The target is a universal stress protein from Oxalobacteraceae, or possibly one domain of it. The site is an exposed strand running from Val143 to Arg147, flanked by a hydrophobic patch around Phe26 and Phe114 and by a stretch from Asn124 to Thr137.

Target sequence: MSYKKILLPTDGSEIGSAAALAGIRFAAEQGAEAIGLFVAPPYEYATSDNLPDDVPTEEEYEASMRRKGKSYFAHLHDTAAGSGLKFTAVVTFAKSTPQAILDAAEENRCDLIFMGSHGRGGRNQALLGNVTLRVLTACRMPVLVHRTQARQNERATEE

Starting minibinder, 93 residues: VRLAYWYSERDNSWFFLIHGLPEYIKGRDYNISITEVDDDDDDDDDDDGDIRFILTLTPVDDDDDDAIVFEASAPDDGGEGDFERRKYPPKNR

All structures and binding changes here come from computation, and none has been observed experimentally. The binder starts with its second strand paired along the site's strand and its third against the Asn124 stretch. Substitutions are always in the binder, and residues numbered above 100 are always the target's.

Round 1 makes Ile34→Met/Glu80→Asp. Ile34 pairs with the Ala126 backbone and rests on Leu128, while Glu80 has no stable contact. The variant should bind less tightly than the starting design, which remains the current lead. Met34 pairs with Asn124 instead and leaves Leu128, and binder Ile32 loses Leu128 and Leu133, suggesting a poorly seated third strand.

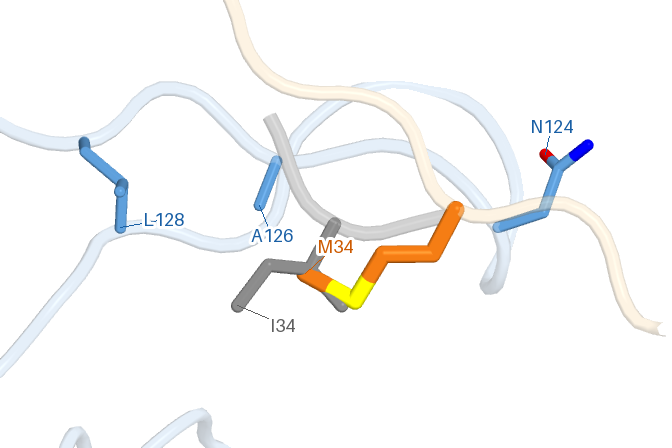
Ile34→Met near Asn124, Ala126 and Leu128, with the old side chain gray, the new one orange and target residues blue. In every panel, a dashed line is a polar contact in that particular model; the description keeps to bonds found in a majority of the models.

Round 2 tries Lys26→Asn/Glu80→Gln, where neither residue holds a contact. Predicted binding improves, and this becomes the current lead. The new side chains also stay off the target, but binder Pro22 gains Thr137 and Ala138, and Ile32 gains Leu136. Any benefit is presumably indirect.

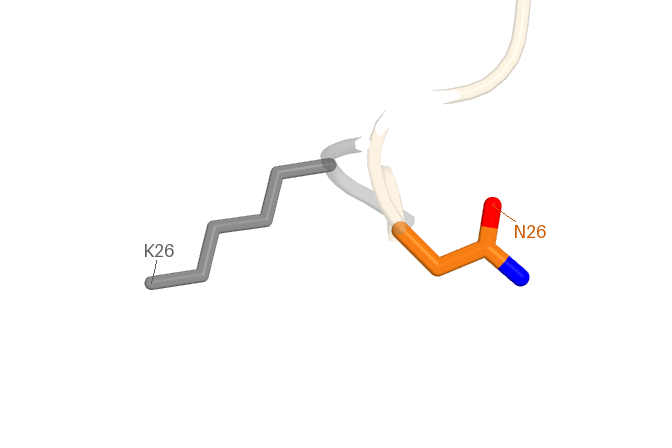
Lys26→Asn, with the old binder laid onto the new pose and no target residue close enough to draw.

Round 3 is Phe15→Leu/Phe16→Ile. Phe15 sits among the target's Phe26, Phe114, Leu144 and His146; Phe16 pairs with Val145 and leans on Arg147. With these substitutions, the modelled complex weakens. Ile16 keeps the pairing but leaves Arg147, and both Leu15 and binder Trp6 lose the target's Phe26. Leucine may be too small to span this patch.

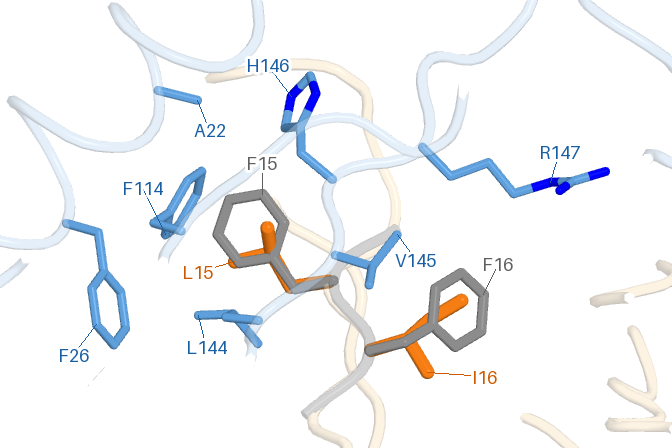
Phe15→Leu/Phe16→Ile beside the target's Phe26, Phe114, Leu144 and Arg147.

Round 4 combines Pro22→His/Asn31→Ile/Ile32→Leu. Pro22 lies against Thr137 through Cys139, Asn31 grazes Leu127 and Leu133, and Ile32 pairs with Leu128 and touches it, Leu133 and Leu136. The predicted hold is neither tighter nor looser, so the current lead stays. His22 trades Thr137 for hydrogen bonds to Cys139 and Arg140, Ile31 meets Leu127, and Leu32 keeps the old contacts. Gains and losses may cancel.

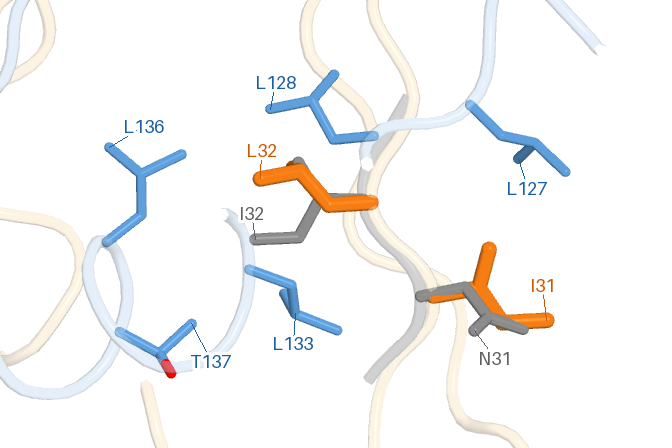
Ile32→Leu/Asn31→Ile near Leu127, Leu128, Leu133 and Leu136.

Round 5 introduces Ile18→Ser/His19→Asn/Ile25→Met. Ile18 pairs with Val143 and covers Leu136, His19 hydrogen-bonds to the Arg140 backbone and rests on Met141 and Pro142, and Ile25 touches Thr137. A large impairment is predicted, with no reliable placement of the binder. Putting small polar residues against this nonpolar surface is a plausible cause.

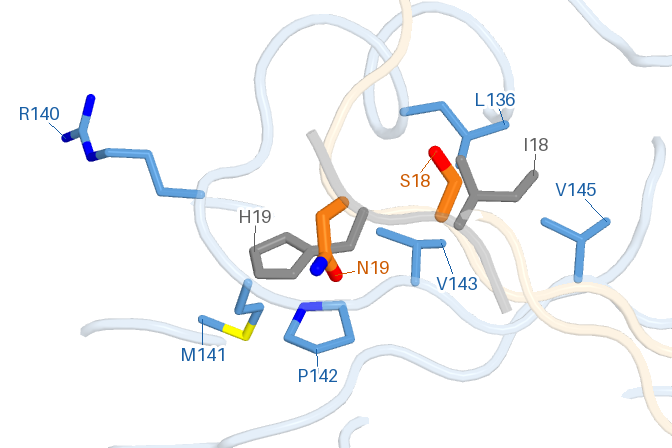
Ile18→Ser/His19→Asn near Leu136, Arg140, Pro142 and Val143.

Round 6 makes Tyr7→Thr/Ser13→Tyr/Ser33→Val. Tyr7 touches Gln149, Ser13 hydrogen-bonds to His146, and Ser33 lies on Ala126 and Leu127. This variant should bind far less tightly than the current lead. The binder shifts: Thr7 loses contact, Val33 sits on Gln125 and Leu127, Tyr13 meets His146 without the hydrogen bond, and Asp11 loses its salt bridge to the target's Arg25. A ring may be too bulky where serine fits.

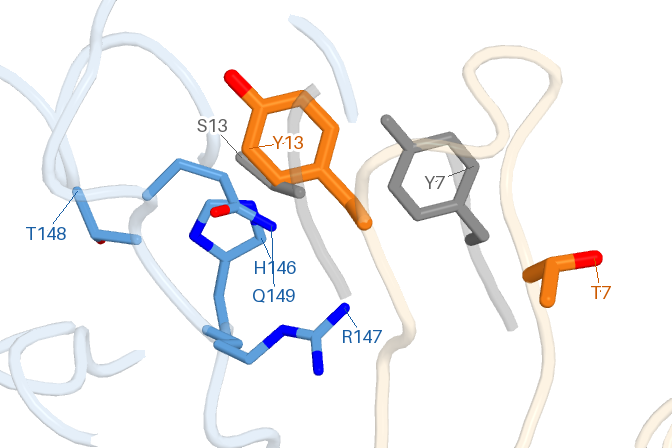
Ser13→Tyr/Tyr7→Thr beside His146 and Gln149.

Round 7 pairs Phe16→Val/Leu21→Phe. Phe16 contacts Val145 and Arg147, and Leu21 rests on Leu136. Computed binding deteriorates sharply, and the binder's position is uncertain. Phenylalanine could crowd the helix against Leu136, but there are no dependable contacts to test that idea.

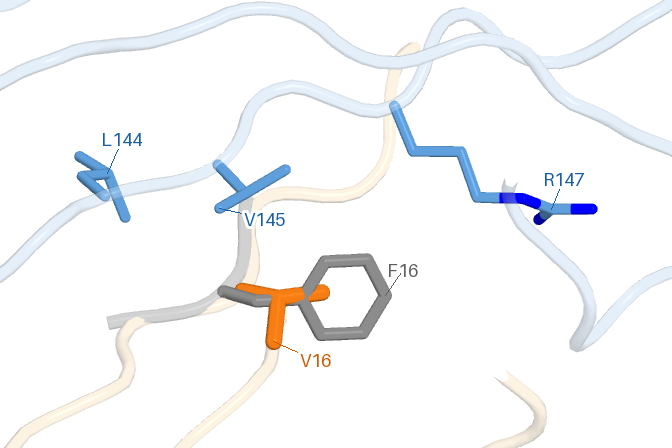
Phe16→Val near Leu144, Val145 and Arg147.

Round 8 is Phe15→Gly/Phe16→Tyr/Phe53→Leu. Phe15 fills the hydrophobic patch, Phe16 contacts Val145 and Arg147, and Phe53 brushes Arg147. The complex is predicted to weaken. Tyr16 preserves its contacts, Leu53 has none, and Gly15 only skims the strand, while binder Trp6 picks up Phe114 and His146. The missing ring at position 15 is the likeliest cost.

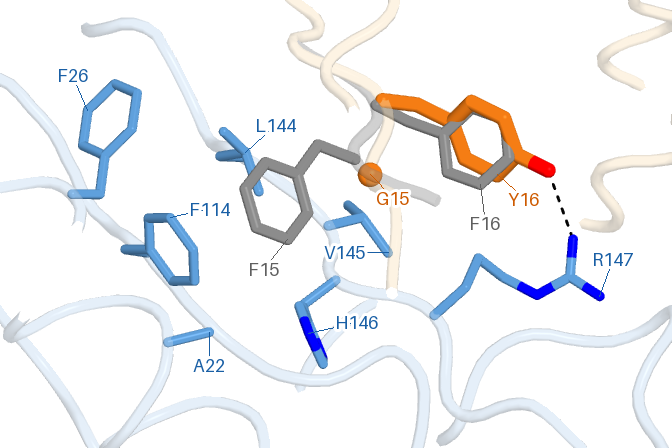
Phe15→Gly/Phe16→Tyr beside the target's Phe26, Phe114, Leu144 and His146.

Round 9 tests Trp14→Tyr/His19→Tyr. Trp14 pairs with Arg147, and His19 bonds to the Arg140 backbone beside Met141 and Pro142. The expected effect is a looser hold. Tyr14 keeps the pairing and touches Gln149; Tyr19 keeps the packing but loses the hydrogen bond, perhaps because it lacks histidine's ring nitrogens.

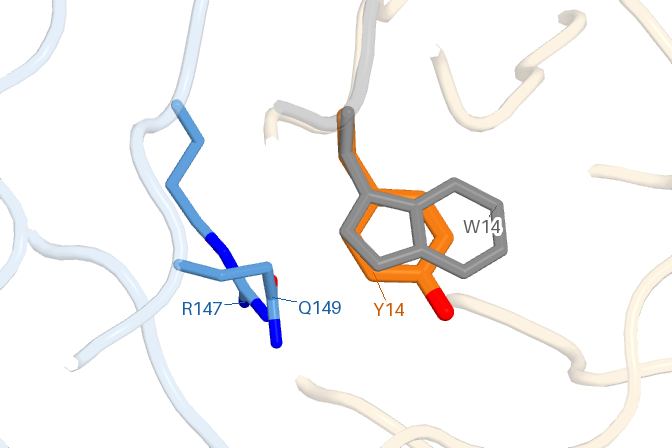
Trp14→Tyr near Arg147 and Gln149.

Round 10 brings Leu21→Gln/Ser33→Leu/Thr35→Ile. Leu21 rests on Leu136, Ser33 lies on Ala126 and Leu127, and Thr35 grazes Ala126. The prediction is a severe impairment. The binder moves, putting Leu33 on Thr137 and Ile35 faintly on Leu128, while Gln21 and binder Pro22 and Ile25 lose their packing. Polar glutamine probably suits Leu136 poorly, though bulk at 33 may contribute.

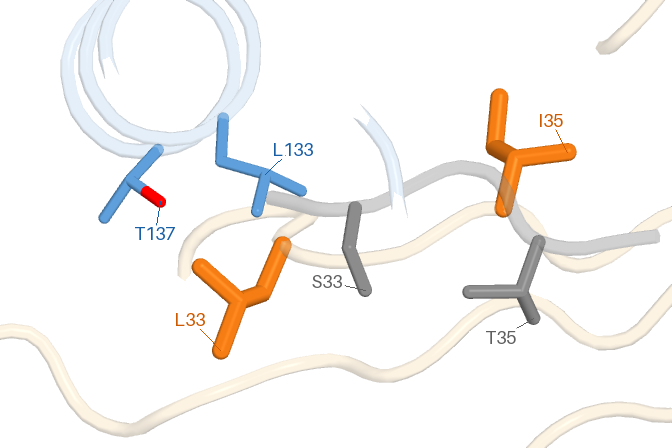
Ser33→Leu/Thr35→Ile near Leu133 and Thr137, with the old binder laid onto the new pose.

Round 11 makes Tyr7→Val/Tyr30→Ile. Tyr7 lies against Gln149, and Tyr30 only brushes Leu133. The variant should bind less tightly than the current lead. Val7 hardly reaches Gln149, and binder Ile30 and Ile32 take over Thr137 as Pro22 and Ile25 leave it. Strand packing here seems a poor replacement for helix packing.

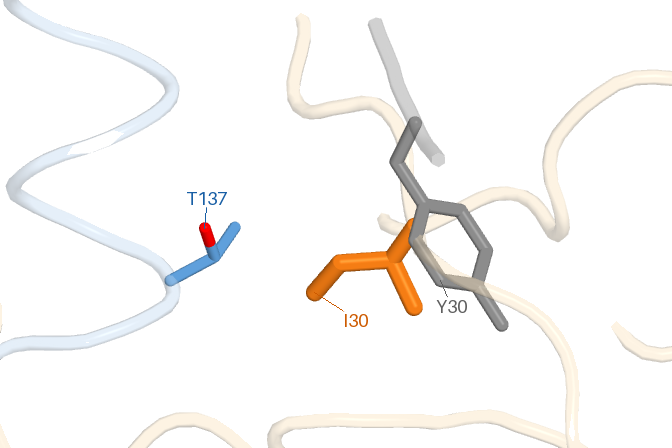
Tyr30→Ile beside Thr137.

Round 12 tries Asp11→Leu/Leu17→Phe. Asp11 touches the target's Ala22 and forms a salt bridge with its Arg25; Leu17 contacts the target's Met1 and Leu144. Predicted binding falls steeply, with no trustworthy arrangement of the complex. Leucine cannot keep the salt bridge and phenylalanine may crowd the strand, so either could be responsible.

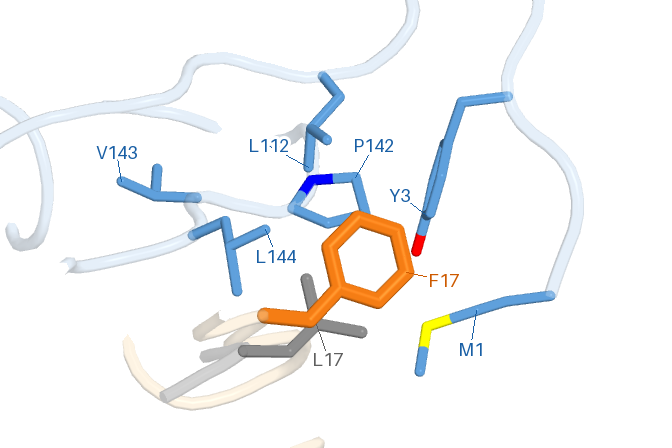
Leu17→Phe near the target's Met1, Pro142 and Leu144, with the variant laid onto the earlier pose.

Round 13 is Phe15→Thr/His19→Gln, replacing the ring in the hydrophobic patch and the one bonded to Arg140. The modelled complex weakens greatly, and the binder cannot be placed with confidence. This fits the earlier losses involving both positions, without separating their effects.

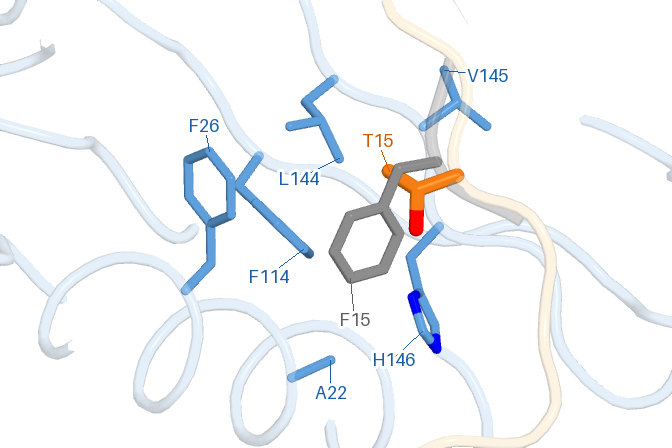
Phe15→Thr beside the target's Phe26, Phe114, Leu144 and His146.

Round 14 combines Arg10→Asn/Ile34→Leu. Arg10 forms a salt bridge with the target's Glu29 but also presses against its like-charged Arg25. Ile34 pairs with Ala126, touches Leu128 and bonds through its backbone to Arg147. The predicted hold is tighter, making this the current lead. Asn10 hydrogen-bonds to the target's Glu29, plausibly relieving repulsion. Leu34 pairs with Leu127 and, unlike Met34, packs against both Leu127 and Leu128. Binder Glu23 gains a salt bridge to Arg140, although Ile32 leaves Leu128. Either substitution could supply the gain.

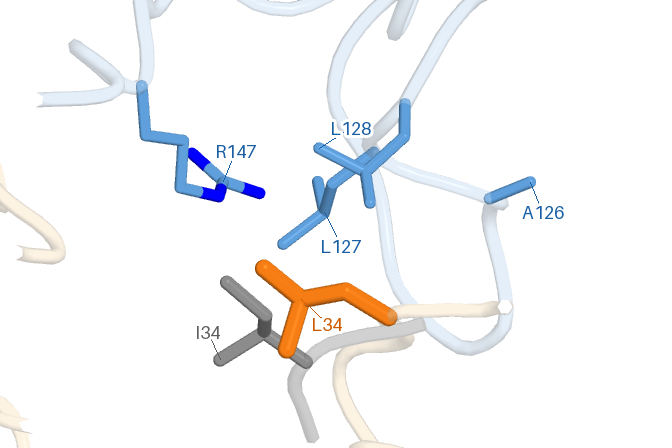
Ile34→Leu near Ala126, Leu127, Leu128 and Arg147.

Round 15 makes Ile25→Asn/Ile51→Trp. Ile25 rests on Thr137, and Ile51 has no lasting target contact. A major impairment is predicted, and the binding geometry is unresolved. Asparagine may forfeit the nonpolar contact, or tryptophan may disturb the binder's fold.

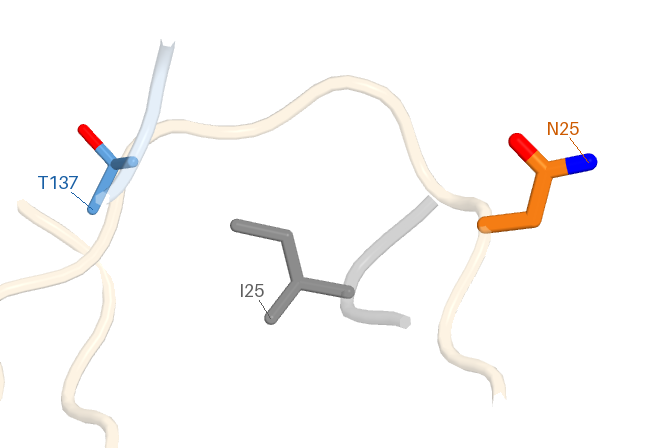
Ile25→Asn beside Thr137, with the variant laid onto the earlier pose.

Round 16 tests Ile18→Tyr/Ile51→Gly. Ile18 pairs with Val143 and covers Leu136, while Ile51 stays off the target. This variant should bind much less tightly than the current lead. Tyr18 keeps those contacts and adds Val145, but binder Phe16 loses Leu127 and Leu34 no longer pairs with it. The ring may displace that stretch, or Gly51, still without contact, may destabilize its own strand.

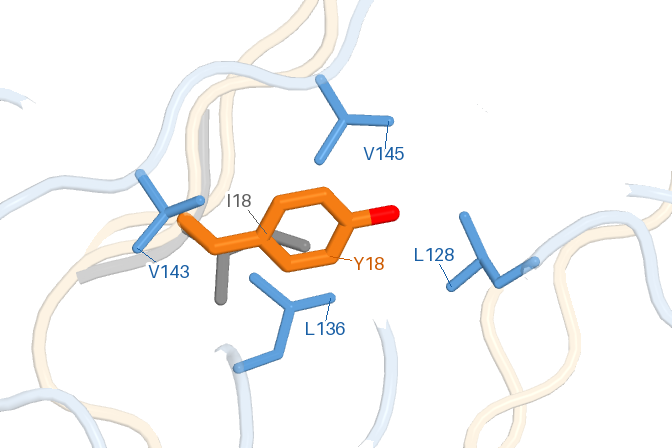
Ile18→Tyr near Leu128, Leu136, Val143 and Val145.

Round 17 introduces Phe16→Ile/Glu36→Met/Asp42→Ala. Phe16 pairs with Val145 and packs on it and Leu127. Glu36 pairs with Asn124 and forms a salt bridge with Arg147, and Asp42 has no stable contact. Computed binding improves, and all three substitutions enter the current lead. Ile16 retains only its pairing and Ala42 stays clear. Met36 pairs with Gln125 and lies across Leu127 and Arg147, while binder Asn12 and Trp14 hydrogen-bond to Gln149. Methionine's flexible nonpolar chain may outweigh the lost salt bridge. Ile16's tolerance here also points toward Leu15 as the trouble in round 3.

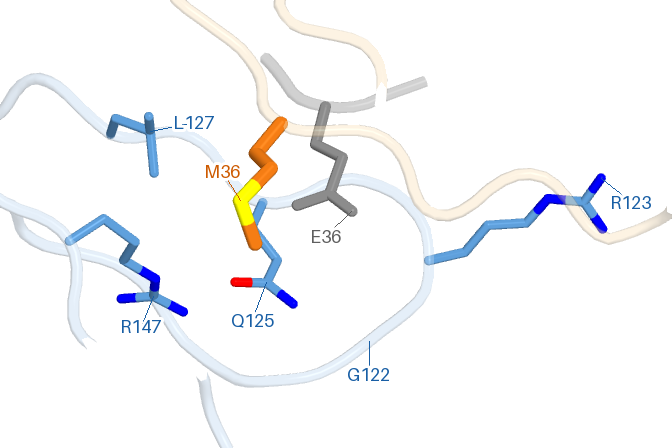
Glu36→Met near Gln125, Leu127 and Arg147.

Round 18 is Glu71→Arg/Ser73→Lys, at fifth-strand positions with no persistent target contact. The complex is predicted to weaken drastically, with no credible placement of the binder. Interface contacts do not explain this; the added positive charge might upset the fold.

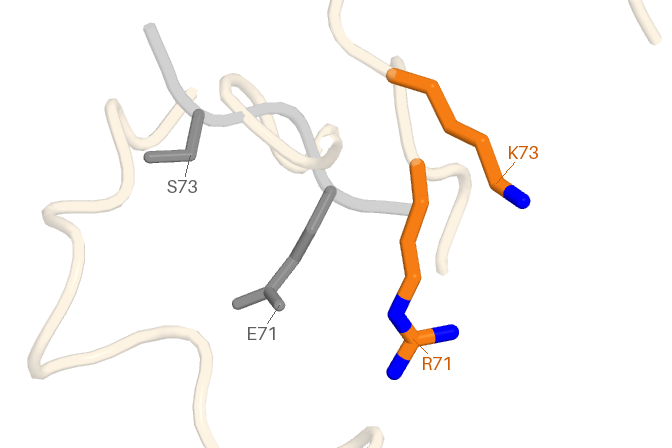
Glu71→Arg/Ser73→Lys, with no target residue close enough to draw.

The best design is the round 17 lead, predicted to bind far better than the start through a confidently modelled interface. It carries Arg10→Asn/Phe16→Ile/Lys26→Asn/Ile34→Leu/Glu36→Met/Asp42→Ala/Glu80→Gln.

Final sequence: VRLAYWYSENDNSWFILIHGLPEYINGRDYNISLTMVDDDDADDDDDDGDIRFILTLTPVDDDDDDAIVFEASAPDDGGQGDFERRKYPPKNR

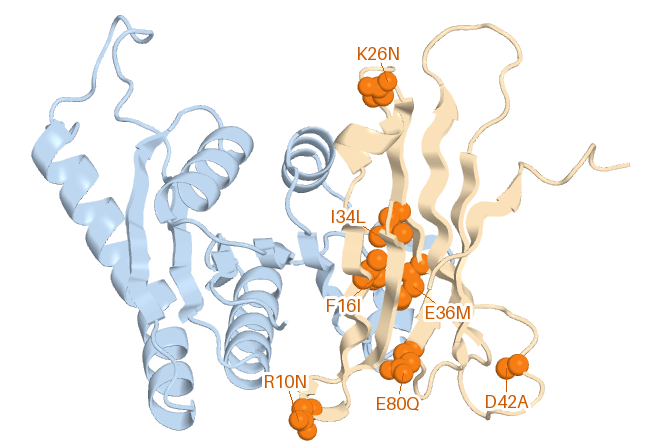
The final complex, with the target pale blue, the binder pale orange and side chains that differ from the start as orange spheres.

The predictions favor a binder that pairs its second strand with Val143 through Gln149 and its third with Arg123 through Leu127. Along the second strand, they favor small polar Ser13 at His146, aromatic Phe15 in the hydrophobic patch with Trp6 alongside, aliphatic Leu17 and Ile18 at Leu144 and Leu136, and His19 bonding to the Arg140 backbone. Position 16 can do without a ring. Elsewhere, nonpolar Leu21, Pro22 and Ile25 cover Leu136 through Cys139, and Leu34 and Met36 cover Leu127. Acidic Asp11, Glu23 and Asp40 meet the target's Arg25, Arg140 and Arg123, with neutral Asn10 beside Asp11.

Since every substitution comes with others, these preferences remain inferences. The predictions argue against shrinking position 15, adding polarity at 18, 21 or 25, placing large rings at 13, 17, 18 or 21, and removing the acid at 11. They also urge care at 51, 71 and 73, which make no steady target contact yet change in some of the variants with the largest predicted losses.